# Shaping a minibinder against a bacterial ASCH domain-containing protein

The target is a bacterial ASCH domain-containing protein, possibly a single domain of it.

Target sequence: MMKFSKEYSKLTKKRFTTIRKNTRRYKPESIYDIITPKQKFRARIISREYITKKDITDFIALYDADCFYKRELIELLEKWYGEHFDDFVLITLERIDE

Starting minibinder sequence: GRRRRKRRIRRLVLRLQRLFAEVARRGSERAAREGVEVQRQLAEADPEDARHWRRMAERLEAAIGSGDAARYIRPDWRLHQDFFDDVLAAL

Computed backbone of the complex, before any changes:
């Protein structure tokens, strides 16, 4: 199960990303229930990439989090995980059409 | 109508893919400037993704102004192409 706290614009796309802590959960080919305030659907993890905050670009911030500047997304990650935490994964998911 | 709009979006996205490839490979300022214009036309033609097209156009234009369009595109190459492919697949 993956929860999204708001209806990010990416959630209307066939493929979309999420940035999470680097854990053992998010394995390629795994299927997750995606739960948002307005939707529930299934998606398959098609890739998983290790990233740090310095790997976050303005485009990633726009695509992943609807942020105009990369600093906005970096600040959110720091708020959630602390200023010194830097061990993330960029997960790409593909929506499963039922 | 709808079919004409879809054909226009397809042509513009395919052109944009070629322009981004030229910028990434060669750093072509001409291709980057054409990319800005194509993205602005896409924002008008494609209301579903208009916000993304406008934002991408703004960022590419800023990168041109700093002399750095290739550096803007190369790090996100895969994500740019994925976005373009998703637009094409949805037509």
């Amino acid at each position: 199960m993956m929860k999204f706290s708001k209806e990010y614009s990416k959630l209307t796309k066939k493929r979309f990303t999420t940035i999470r802590k680097n854990t053992r959960r998010y394995k390629p080919e795994s299927i997750y229930d995606i739960i948002t305030p307005k939707q529930k659907f299934r998606a398959r993890i098609i890739s998983r990439e290790y990233i740090t905050k310095k790997d976050i670009t303005d485009f990633i911030a726009l695509y992943d989090a609807d942020c105009f500047y990369k600093r906005e997304l970096i600040e959110l990650l720091e708020k959630w995980y602390g200023e010194h935490f830097d061990d993330f994964v960029l997960i790409t998911l593909e929506r499963i059409d039922e | 109508g709808r079919r004409r709009r879809k054909r226009r979006i397809r042509r513009l996205v395919l052109r944009l893919q070629r322009l981004f490839a030229e910028v990434a490979r060669r750093g072509s300022e001409r291709a980057a400037r054409e990319g800005v214009e194509v993205q602005r036309q896409l924002a008008e033609a494609d209301p579903e993704d208009a916000r993304h097209w406008r934002r991408m156009a703004e960022r590419l234009e800023a990168a041109i102004g700093s002399g750095d369009a290739a550096r803007y595109i190369r790090p996100d190459w895969r994500l740019h192409q994925d976005f373009f492919d998703d637009v094409l697949a949805a037509l």

All structures here are computed, and every gain or loss of binding is a prediction rather than a measurement.

## Binder helices and the loop at position 49

The first candidate, D86E, lengthens an acidic side chain in the binder's fifth helix and is predicted to be harmless, though no improvement. The starting design has no reliable placement on the target, and neither does this variant, so there are no contacts to compare. The starting design remains the parent, the best design so far and the one that receives the next replacement.

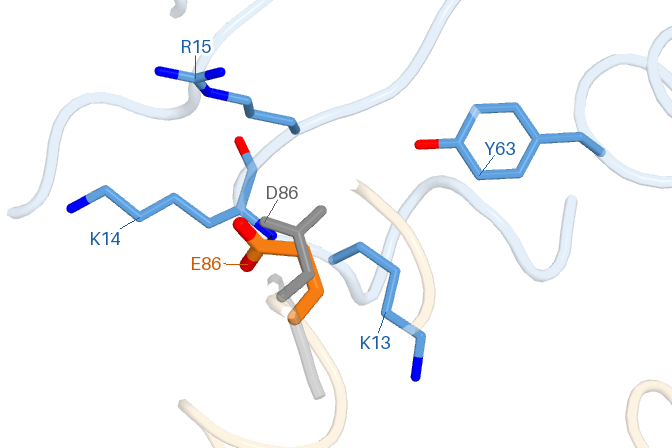
D86E is shown with the old side chain in gray, the new one in orange, and target residues Lys13, Lys14, Arg15 and Tyr63 in blue. The close-ups each come from a single predicted structure, whose polar contacts are dashed; the description keeps to bonds found in a majority of the models.

With H52L, in the binder's third helix, computed binding goes down. Leucine gives up the hydrogen-bonding ability of the histidine ring, but neither version docks convincingly, so the loss cannot be traced to a particular contact. His52 stays.

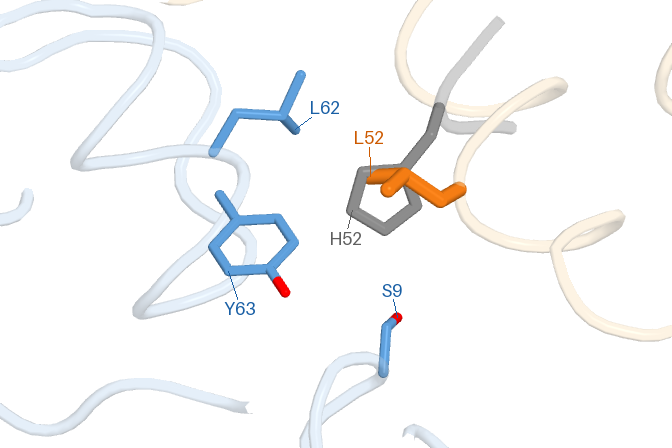
H52L is shown with target Ser9, Leu62 and Tyr63.

I73F puts an aromatic ring in place of a branched aliphatic side chain in the binder's fourth helix, and is predicted to be harmful. The binding mode is uncertain before and after, which leaves the result unexplained, and the replacement is dropped.

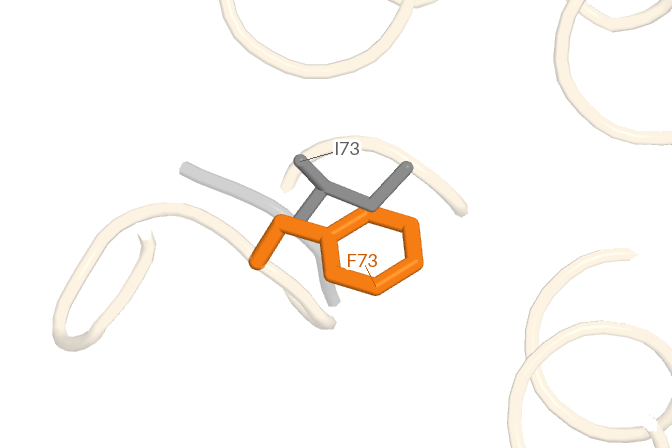
I73F is shown with no target residue close enough to draw.

The loop replacement D49T is expected to give a weaker binder. Threonine removes a negative charge and adds a branch next to the backbone. Either could matter, but neither design has a dependable position on the target from which to judge. The parent is unchanged.

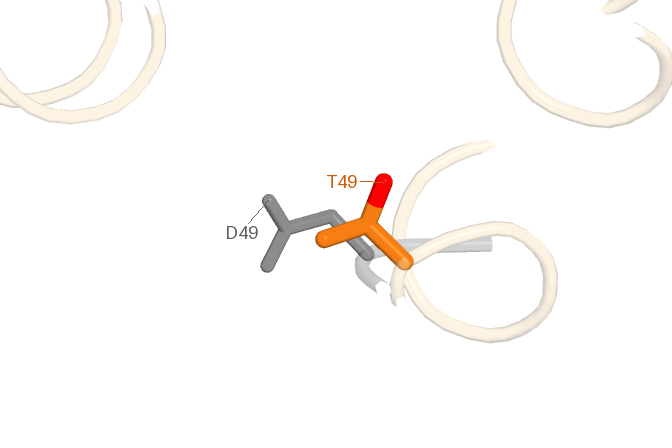
D49T is shown with the old binder laid onto the new pose and no target residue near enough to draw.

## Around target Arg15 and Lys13

D82N turns an acid in the binder's fifth helix into its amide, and predicted affinity increases greatly. Where the parent had no settled orientation, this candidate has a defined one, with binder Asn82 lying against target Arg15 and hydrogen bonding to it.

One might expect aspartate to be the better partner for arginine. However, the binder also has Asp85 and Asp86 about a helical turn away, and I suspect the neutral amide relieves a crowding of negative charge while still offering the arginine an oxygen. D82N is carried forward.

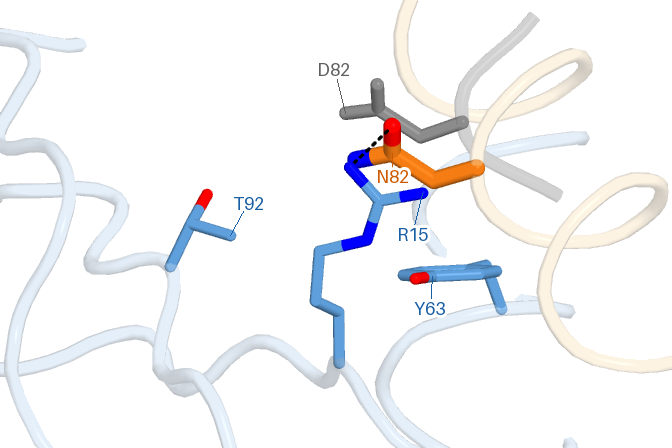
D82N is shown with target Arg15, Tyr63 and Thr92.

On this new parent, D49L is predicted to be very damaging. Binder Asp49 forms a salt bridge with target Lys13, and with leucine in its place the binder no longer docks reliably. The two side chains are similar in shape, but leucine offers nothing to the lysine's ammonium group, which suggests that the polar interaction is what counts.

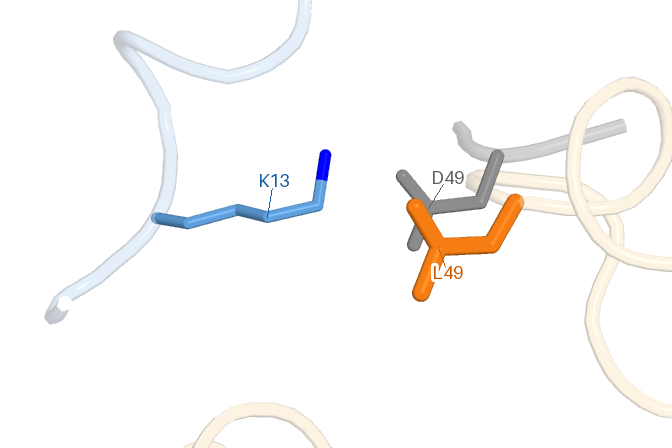
D49L is shown beside target Lys13.

D49S tries a small polar residue at the same position, and computed binding goes down sharply. The salt bridge to target Lys13 is lost, along with any clear binding mode. A short, neutral hydroxyl apparently cannot stand in for the carboxylate, so the parent keeps Asp49.

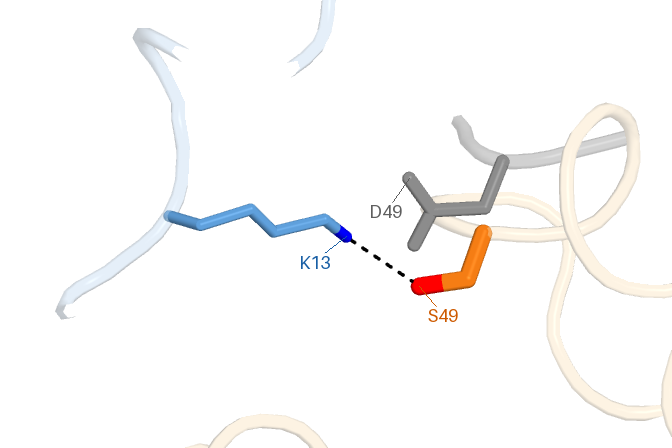
D49S is shown beside target Lys13.

Back in the fifth helix, D85E is predicted to be helpful. Binder Asp85 only grazes target Arg15, whereas Glu85 forms a salt bridge with it. The charge is the same, so the likely gain is reach: the extra methylene lets the carboxylate meet the guanidinium group. D85E joins D82N in the parent.

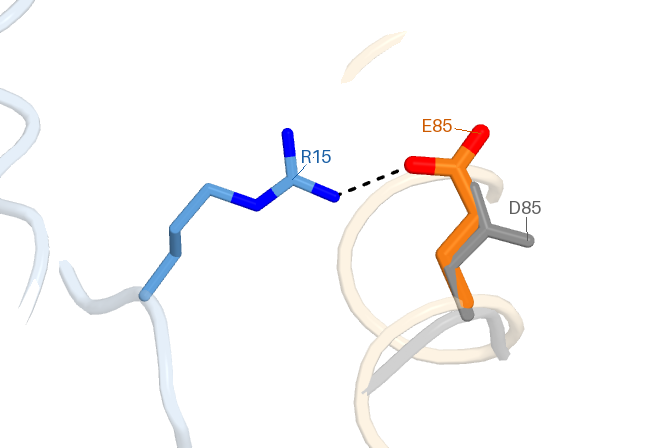
D85E is shown with target Arg15.

N82E places glutamate a turn earlier in that helix, and the candidate is expected to be a much weaker binder. In the parent, Asn82 rests on target Arg15 and hydrogen bonds to it; with Glu82, no trustworthy complex emerges. This fits the idea that another acid next to binder Glu85 and Asp86 is too much, although the added length may also contribute. Asn82 is retained.

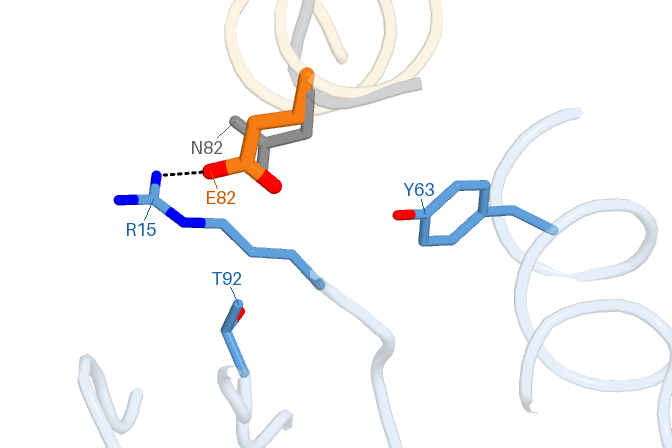
N82E is shown with target Arg15, Tyr63 and Thr92.

## Nonpolar side chains of the binder's fifth helix

Predicted affinity decreases steeply with L79V. Binder Leu79 nestles against the rings of target Phe59 and Tyr63, while the valine variant has no well-defined position on the target. Valine is still hydrophobic, but it is shorter, branches closer to the backbone and is less comfortable in a helix. It probably cannot cover this aromatic patch as leucine does, and Leu79 stays.

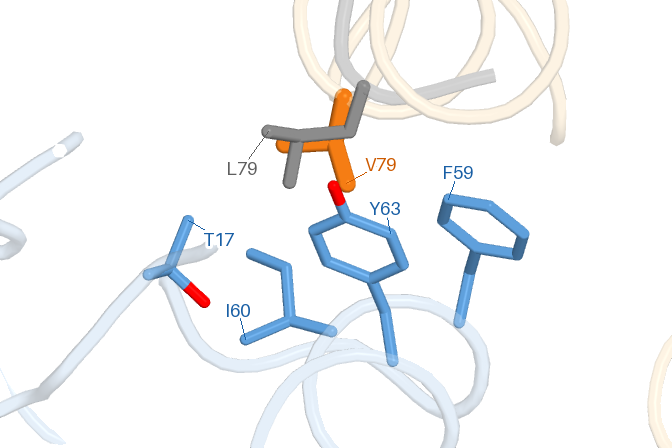
L79V is shown with target Thr17, Phe59, Ile60 and Tyr63.

V87A trims a side chain farther along the helix and is predicted to be very harmful. Binder Val87 makes only glancing contact with target Lys13, and Ala87 has no persistent contact with the target. Elsewhere, binder Phe83 stops leaning on Lys13, and binder Glu48 gains a salt bridge to that lysine.

The valine's own contact hardly explains so large a loss. It may instead support the local packing that holds Phe83 against the target. The replacement is not kept.

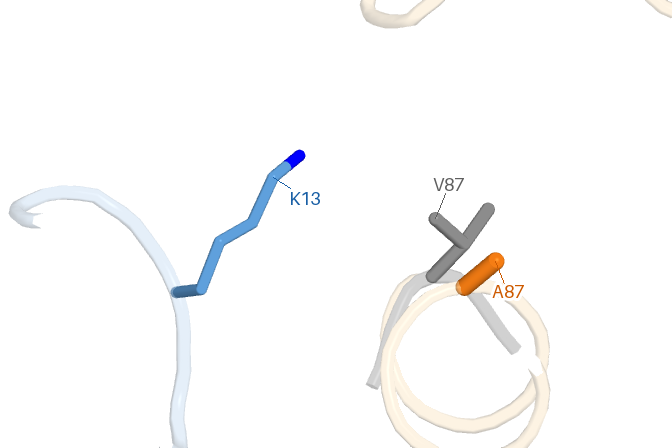
V87A is shown with target Lys13.

## Charged patches at target Asp58, Arg15 and Lys13

R59E reverses a charge in the binder's third helix, and computed binding goes down a long way. Binder Arg59 forms a salt bridge with target Asp58, lies against both Asp58 and Tyr69, and hydrogen bonds to the backbone of target Phe68. With glutamate, the docking becomes uncertain. Repulsion from Asp58 is a plausible cause, and the parent stands.

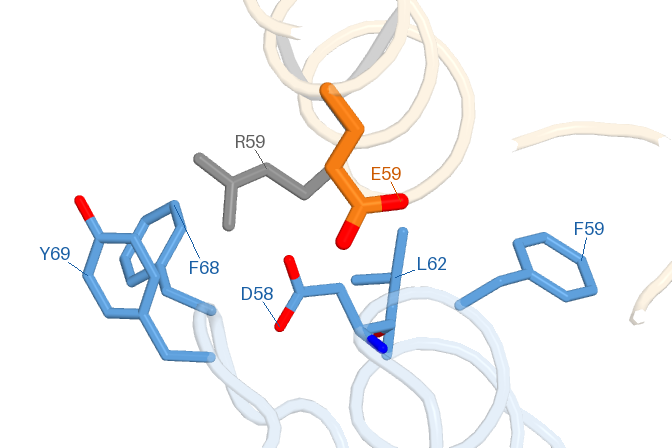
R59E is shown laid onto the earlier design's pose, with target Asp58, Phe59, Leu62, Phe68 and Tyr69.

The candidate carrying D86S is expected to be a far weaker binder. Binder Asp86 sits against target Lys13, Lys14 and Arg15, with a hydrogen bond to the Arg15 backbone and a salt bridge to its side chain. Serine preserves the backbone bond and the contact with the lysines, but loses both the salt bridge and the packing against Arg15.

A new salt bridge from binder Glu48 to target Lys13 and a new contact between binder Leu79 and target Ile60 do not compensate. This basic stretch seems to need a carboxylate here, so Asp86 remains.

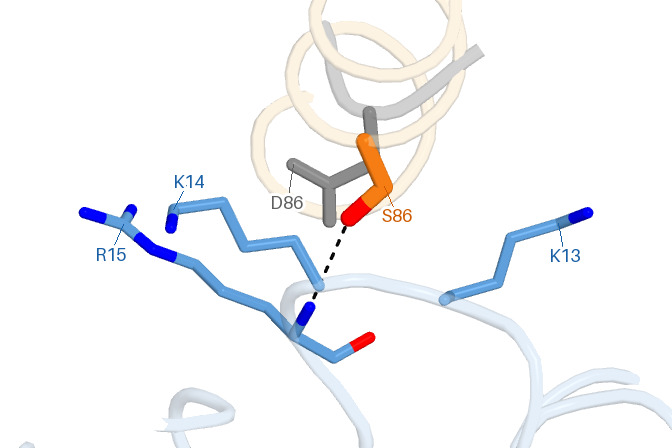
D86S is shown with target Lys13, Lys14 and Arg15.

N82D restores the starting residue, now alongside binder Glu85, and is predicted to be severely damaging. Asp82 exchanges the asparagine's hydrogen bond and packing for a salt bridge with target Arg15, which looks attractive in isolation. Yet binder Glu85 and Asp86 both lose their salt bridges to that same arginine.

The acids appear to compete for a shared partner, whereas asparagine can touch it without displacing its neighbors. That reading agrees with the poor showing of both aspartate and glutamate at this position. The parent keeps Asn82.

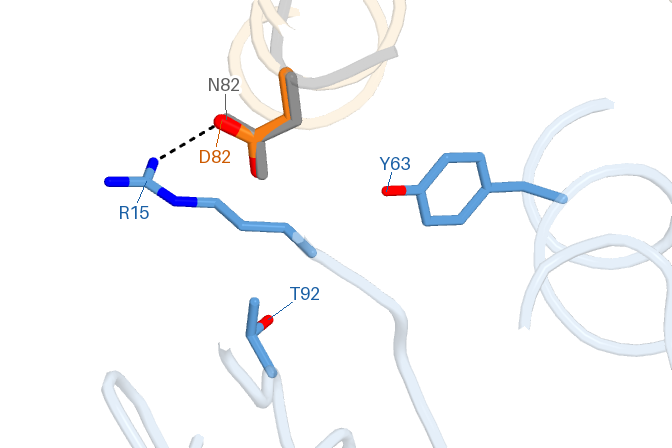
N82D is shown with target Arg15, Tyr63 and Thr92.

R59I puts a branched hydrophobic residue in the third helix and is predicted to be highly advantageous. Binder Ile59 still rests against target Asp58, but gives up the arginine's salt bridge, its contact with target Tyr69 and its hydrogen bond to the target Phe68 backbone. Binder Arg55, a turn away, takes over both the Asp58 salt bridge and the Phe68 hydrogen bond, while binder Asp76 gains contact with target Ile60.

My inference is that the neighboring arginines were rivals for the same site. Isoleucine lets Arg55 occupy it, without bringing a negative charge toward Asp58 as glutamate would. R59I is carried forward.

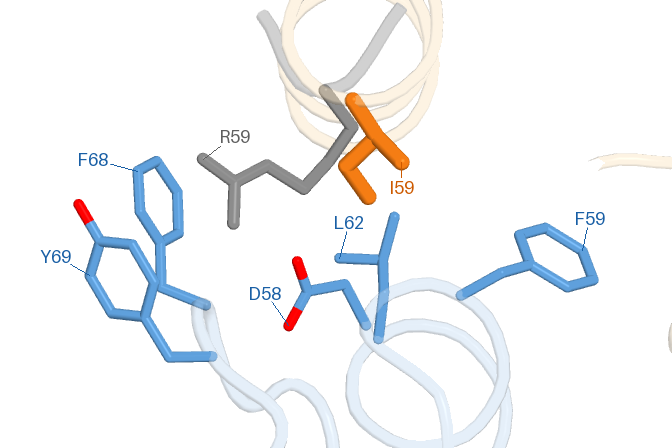
R59I is shown with target Asp58, Phe59, Leu62, Phe68 and Tyr69.

With D49Y in the binder's loop, predicted affinity decreases. Tyrosine lies against target Lys13 and hydrogen bonds to it, but these contacts seem to be worth less than the aspartate's salt bridge. The loss is smaller than with leucine or serine, perhaps because tyrosine still engages the lysine, though the parent also differs. Asp49 is kept.

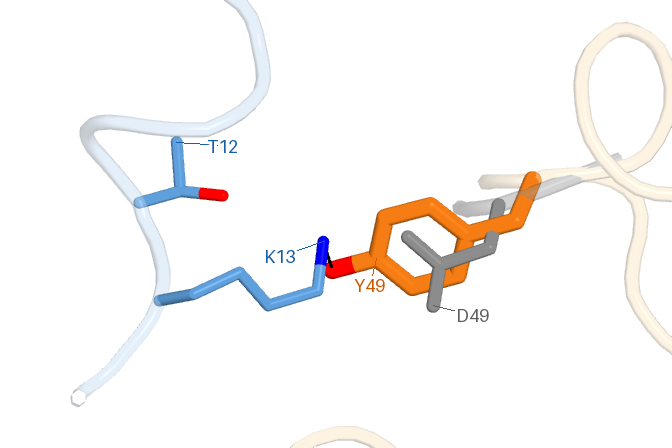
D49Y is shown with target Thr12 and Lys13.

## The whole interface

The best design carries D82N, D85E and R59I. It has a confidently modelled interface and is expected to be a much stronger binder than the starting design.

Final sequence: GRRRRKRRIRRLVLRLQRLFAEVARRGSERAAREGVEVQRQLAEADPEDARHWRRMAEILEAAIGSGDAARYIRPDWRLHQNFFEDVLAAL

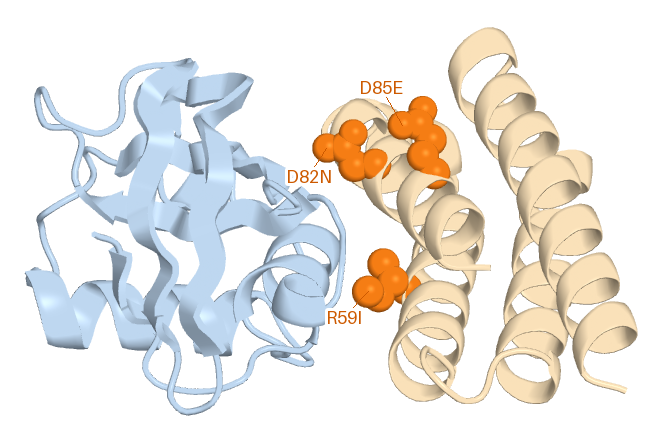
The whole final complex is shown with the target in pale blue, the binder in pale orange, and the side chains that differ from the start as orange spheres.

At the target's basic stretch, Lys13 to Arg15, the predictions favor carefully placed acids. On the binder, that means aspartate at 49 for Lys13, glutamate at 85 to reach Arg15, and aspartate at 86 to engage both the side chain and backbone of Arg15. Position 82 does best as a neutral asparagine.

The target's aromatic patch appears to want hydrophobic side chains long enough to cover it, notably binder Leu79 against Phe59 and Tyr63. In the final model, binder Met56 and His80 also meet target Phe59, and binder Phe83 meets target Tyr63 and Lys13. Binder Asp76 hydrogen bonds to target Thr57, and binder His52 to target Ser9 and Asp66. These supporting positions were not varied in a well-docked parent, so their preferences are less certain.

Near target Asp58, the favored arrangement is isoleucine at binder position 59, with Arg55 supplying the positive charge. The predictions argue against acids at binder positions 59 and 82, against neutralizing 49 or 86, and against shrinking Leu79 or Val87. They favor a new salt bridge when it leaves the neighboring interactions intact.